Swapping side chains in a nanobody against a DUF5615 protein

The target is a bacterial DUF5615 domain-containing protein: MEKIKLYIDEDLSDRIAVALRSKGFNVVSAHELDMRGKADKEQLAYATKHGRVLLPRNVKHFVILQREYYEKGMSHNGIVVTDYLPLKELSRRITNFLNVRQRDEIKNSLDWLQNYK

The starting nanobody, numbered sequentially along its chain: EVQLLESGGGLVQPGGSLRLSCAASGFTVSSADMSWVRQAPGKGPEWVSGIRASFGLTYYARSVEGRFTISRDNSKNTLYLQMNSLRAEDTAVYYCAKIRRIDFKNVERGIDHRGQGTLVTVSS

All structures and binding outcomes here are computer predictions, not measurements.

Round 1. Bottom line on I102->Y/F104->L: far poorer predicted binding than the starting design, which serves as the reference. In the binder's CDR3, Y102 keeps the backbone hydrogen bonds to target Q66 and L110 but loses isoleucine's contact with W112. L104 trades target R67 for Y69 and N108. Either change in fit could be responsible.

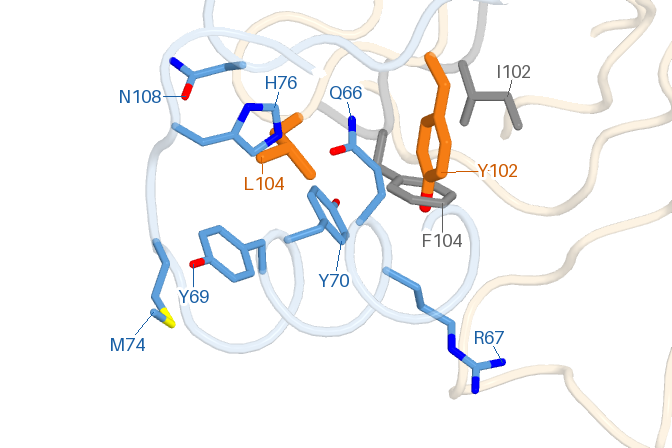
I102->Y/F104->L near target Q66, R67, Y70 and N108, with old side chains gray, new ones orange and target residues blue. Here and below, any dashes link polar atoms that lie close in one sampled model; a bond that most other predictions lack is treated as absent in the text.

Round 2. Against the target, the I99->E/R100->N/D103->N/R109->E variant is predicted to perform far worse than the reference. Before these CDR3 swaps, binder R100 and R109 form hydrogen bonds across the interface. The variant's loop is much more negative, but it cannot be placed reliably on the target, so contacts cannot explain the loss.

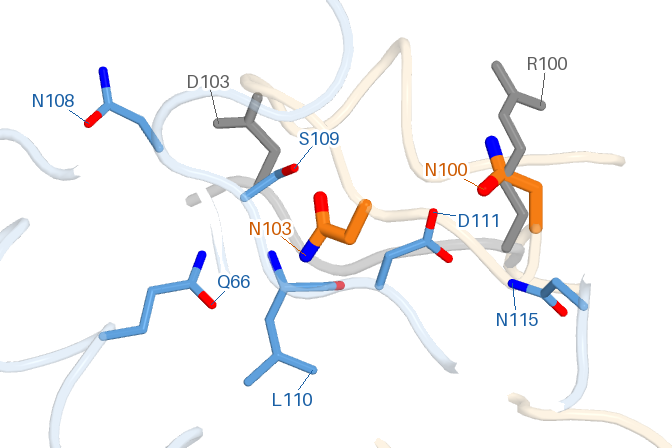
R100->N and D103->N, laid onto the reference's pose, near target S109, D111 and N115.

Round 3. Binding is modelled for R100->Y/R101->G, and the pair hurts it. Binder Y100 preserves the backbone hydrogen bond to target N115. Glycine, however, removes the side chain that lay along target S109 and formed a salt bridge with D111, which is the likelier cost.

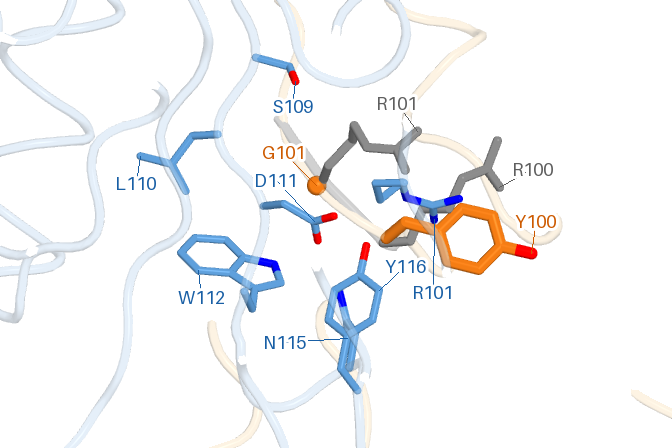
R100->Y/R101->G beside target S109, D111 and N115.

Round 4. The Y59->W/R101->K variant is expected to associate less readily than the reference. In CDR2, W59 rests on target V63 as tyrosine did. Binder K101 stays positive and bonds to the backbone of target E105, but lacks the D111 salt bridge, perhaps because arginine's broad tip suits that carboxylate better. Binder E65 also loses its bridge to target R67.

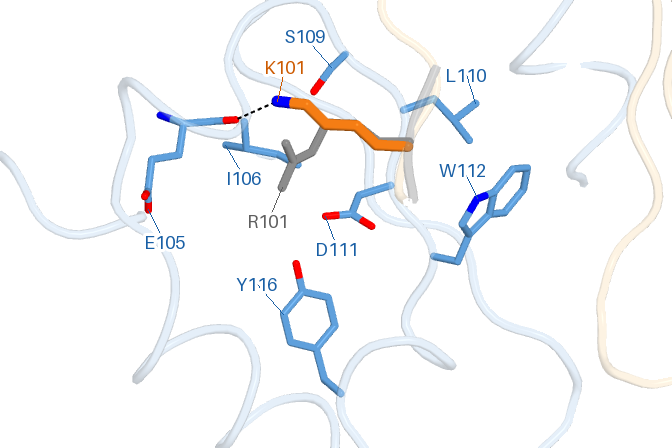
R101->K among target E105, S109 and D111.

Round 5. Bottom line on R52->T/R100->S/I102->V/F104->I: poorer computed binding. Binder T52 gives up arginine's links to target D83 and Q114, the shorter V102 leaves target W112, and I104 leaves target R67. Binder R101 also loses its bridge to target D111, so no single swap can be blamed.

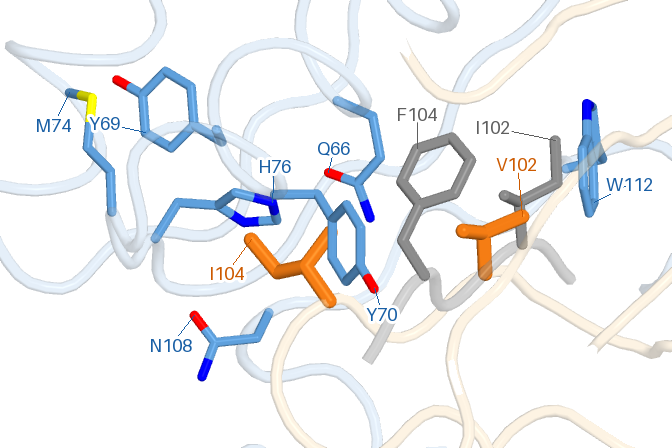
I102->V and F104->I with target Q66, Y70, N108 and W112.

Round 6. Against the target, R52->Y/I102->L is predicted to perform on par with the reference, which stays. Binder Y52 still meets target W112 but drops the D83 salt bridge and Q114 hydrogen bond, while binder F55 settles against D83. L102 keeps its backbone bonds without leaning on target W112. The lost contacts appear dispensable, or are offset here.

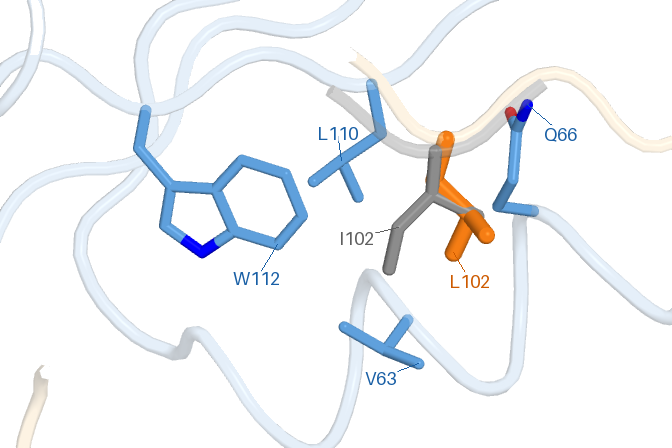
I102->L near target V63, Q66, L110 and W112.

Round 7. Modelling R52->N/D103->A/F104->D/K105->L indicates that these swaps hurt binding. Binder D104 gains a backbone bond to target N108 but cannot cover Q66, R67 and Y70 as the phenyl ring did. A103 and L105 only graze the target, and N52 retains just target W112. Looser CDR3 packing is a plausible cause.

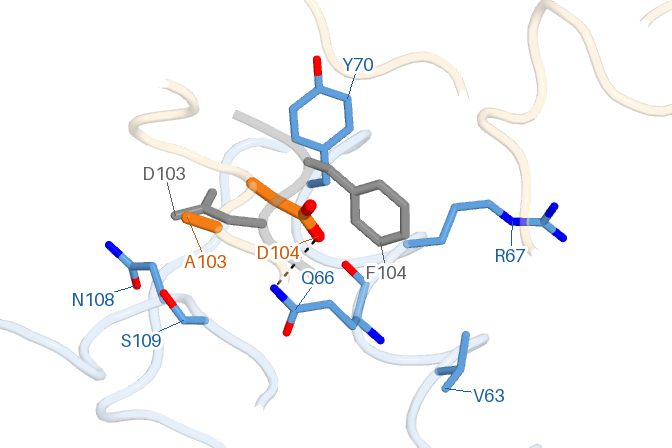
D103->A and F104->D beside target Q66, R67, Y70 and S109.

Round 8. The A53->D/Y59->W variant is predicted to associate far less readily than the reference. Binder D53 adds a hydrogen bond to target Q114 where alanine had no lasting contact, and W59 stays on target V63. Binder R109 loses its bond to target E105, but these contacts hardly explain so large a drop.

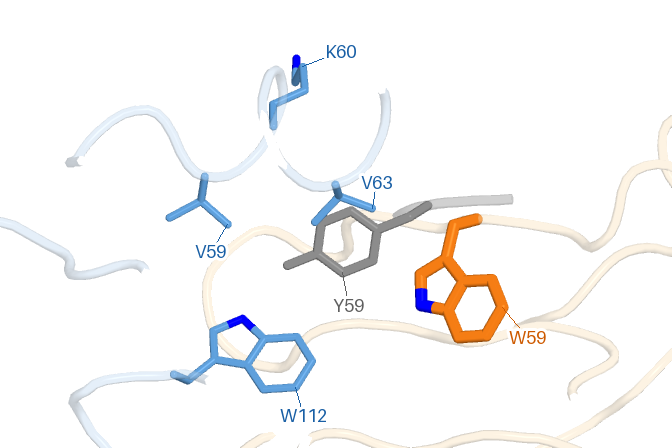
Y59->W near target V59, K60 and V63.

Round 9. Bottom line on I99->Q/R100->T/K105->P/R109->K: poorer predicted binding. Binder T100 and P105 keep their predecessors' contacts, and Q99 merely brushes target W112. K109 loses arginine's hydrogen bonds to the backbone of target E105 and K107, suggesting that charge alone is not enough there. Framework contacts also rearrange, which clouds the cause.

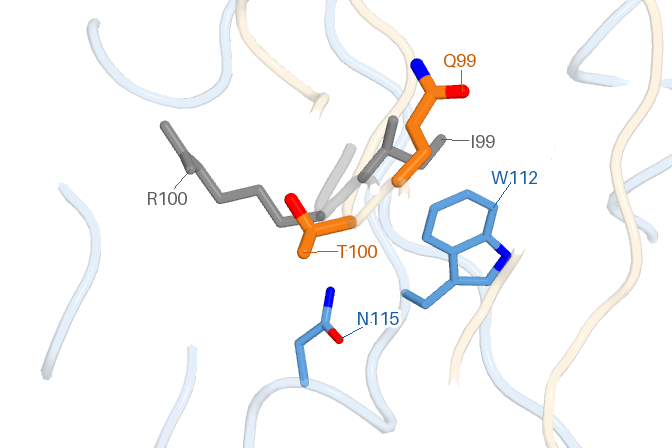
I99->Q and R100->T next to target W112 and N115.

Round 10. Against the target, I102->T/F104->Y is expected to perform worse than the reference. Binder Y104 covers target Q66, R67 and Y70 just as phenylalanine did, while T102 keeps its backbone bonds but leaves target W112. A polar side chain may suit position 102 poorly, although tyrosine's added hydroxyl could also matter.

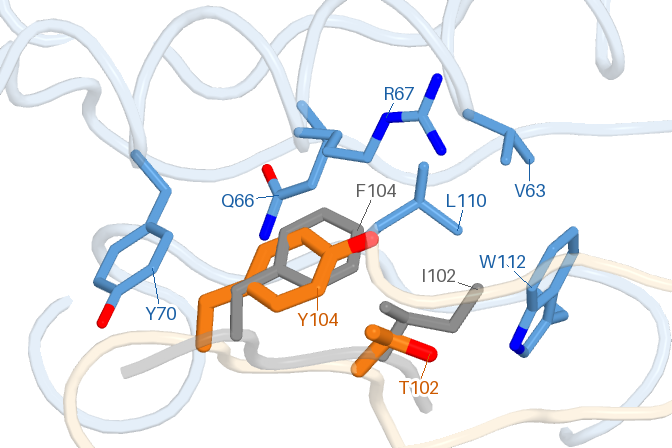
I102->T/F104->Y with target Q66, R67, Y70 and W112.

Round 11. Binding is computed for R52->K/R101->N/I102->L/R109->Y, and it suffers greatly. Binder K52 lies against target V59 and W112, and L102 nestles among target V63, L110 and W112. Neutral N101, however, cannot form the salt bridge to target D111, and Y109 has no stable partner. Losing the CDR3 arginines probably outweighs the added packing.

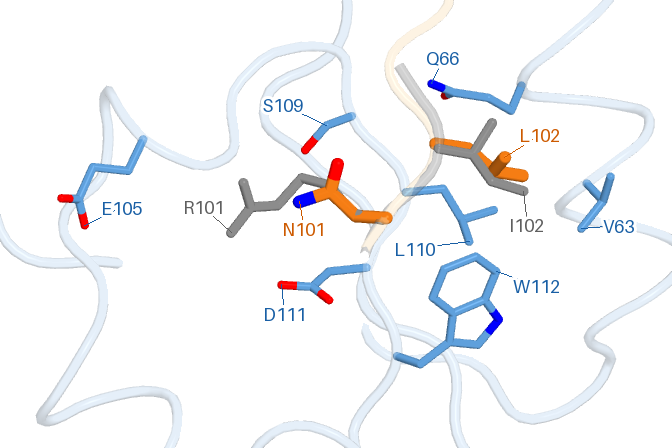
R101->N and I102->L near target V63, L110, D111 and W112.

Round 12. The D33->L/F104->D variant is predicted to associate much less readily than the reference. In CDR1, L33 remains against target W112. Binder D104 makes a hydrogen bond to target Q66 and a salt bridge with R67, while binder R101 loses its bridge to target D111. New polar contacts may be a poor substitute for the ring, though L33 could share the blame.

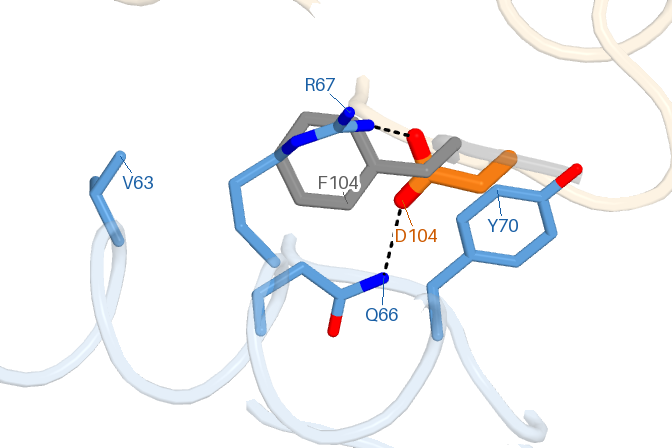
F104->D beside target Q66, R67 and Y70.

Round 13. Bottom line on R52->Y/K105->A: predicted binding is essentially unaffected, and the starting design remains the reference. Binder Y52 again keeps target W112 without the links to D83 and Q114, and A105 still touches target Y70. Neither positive charge seems essential.

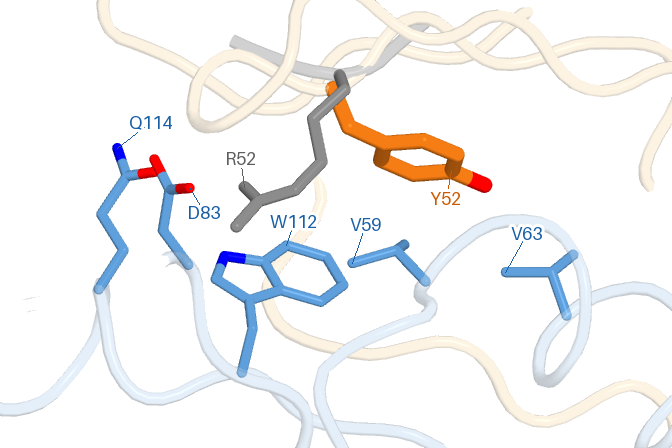
R52->Y among target D83, W112 and Q114.

Round 14. Against the target, D33->N/R100->N is predicted to perform better than the reference, and takes its place. Binder N33 still sits against target W112, and N100 keeps the backbone bond to target N115. Binder R101 gains contact with target L110, while R52 loses target Q114. A neutral amide may suit the tryptophan's surface better than a carboxylate, but neither swap is tested alone.

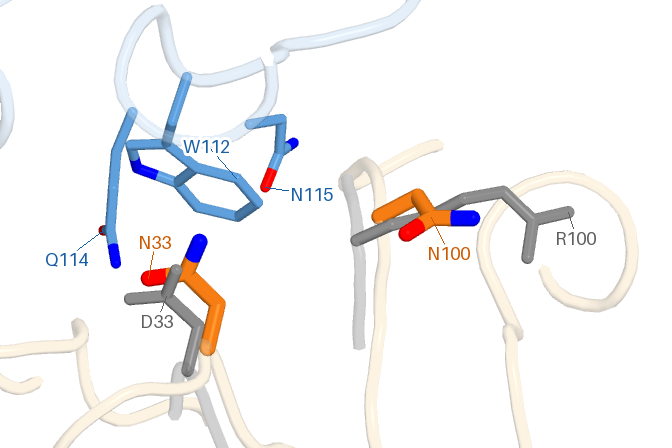
D33->N/R100->N near target W112, Q114 and N115.

Round 15. Binding is modelled for V29->I/F55->G/N100->R/V107->P on the new reference, and the swaps help, so all are carried forward. Binder positions 29 and 107 make no lasting target contact before or after, and G55 removes a glancing touch on target D83. The restored R100 keeps the bond to target N115 despite the like charge of target R101 nearby. Contacts do not explain the gain, though glycine and proline might alter loop shape.

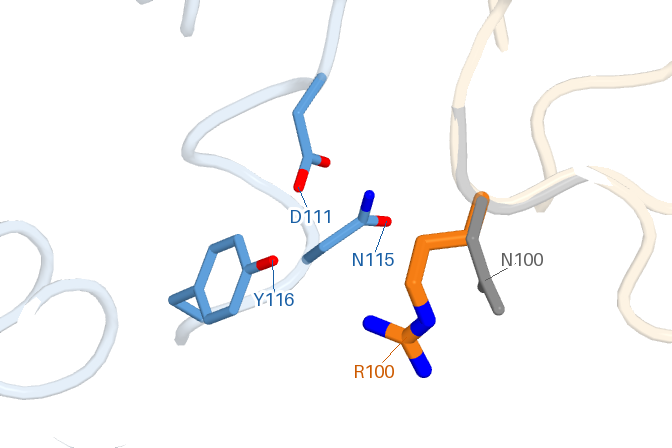
N100->R beside target D111, N115 and Y116.

Round 16. The R52->I/D103->N variant is expected to associate more readily than the reference, and both swaps are kept. Binder I52 gives up the salt bridge with target D83 and offers W112 a purely hydrophobic side chain. N103 forms a hydrogen bond to target S109, which aspartate only skimmed in the reference. Either change could account for the gain.

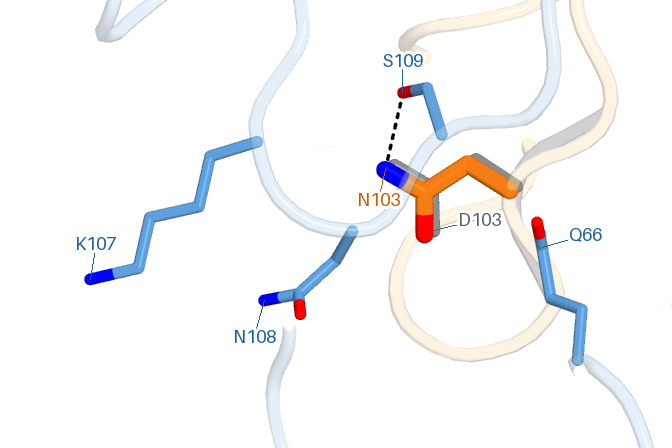
D103->N near target K107, N108 and S109.

The best design overall carries V29->I/D33->N/R52->I/F55->G/D103->N/V107->P and is predicted to bind far better than the start, with a confidently modelled interface: EVQLLESGGGLVQPGGSLRLSCAASGFTISSANMSWVRQAPGKGPEWVSGIIASGGLTYYARSVEGRFTISRDNSKNTLYLQMNSLRAEDTAVYYCAKIRRINFKNPERGIDHRGQGTLVTVSS

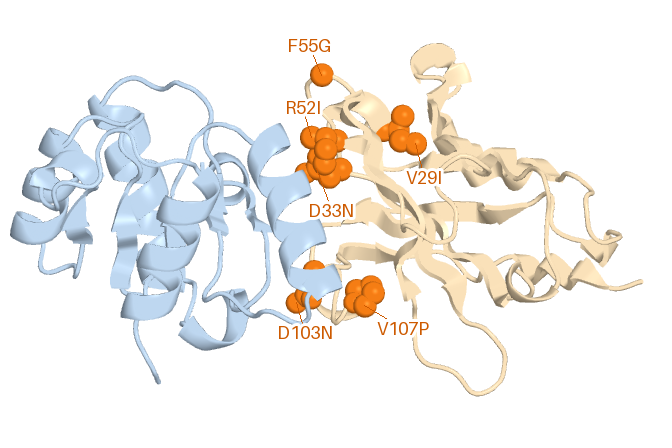
The whole final complex, with the target pale blue, the binder pale orange and side chains that differ from the start as orange spheres.

The predictions favor a binder whose CDR3 carries the interface, although swaps always come in groups, so each preference is an inference. Position 101 favors arginine, bridging to target D111. Position 102 suits isoleucine or leucine near target V63 and W112, with its backbone bonded to Q66 and L110. Position 104 favors phenylalanine across the target helix at Q66, R67 and Y70, and position 109 an arginine that reaches the target's backbone. Position 100 bonds through its own backbone and appears more tolerant.

Around this core, the predictions favor uncharged side chains: binder N33 and I52 against target W112, and N103 beside target S109. The best design also retains binder L57 and Y59 on target V63, and framework salt bridges from R62 to target E71 and from E65 to target R67.

The predictions argue against replacing binder R101, F104 or R109, even with similar residues, and against tyrosine or threonine at 102 or tryptophan at 59. They also caution against trusting an added polar contact alone, since variants with aspartate at 53 or 104 gain such contacts and still rank lower.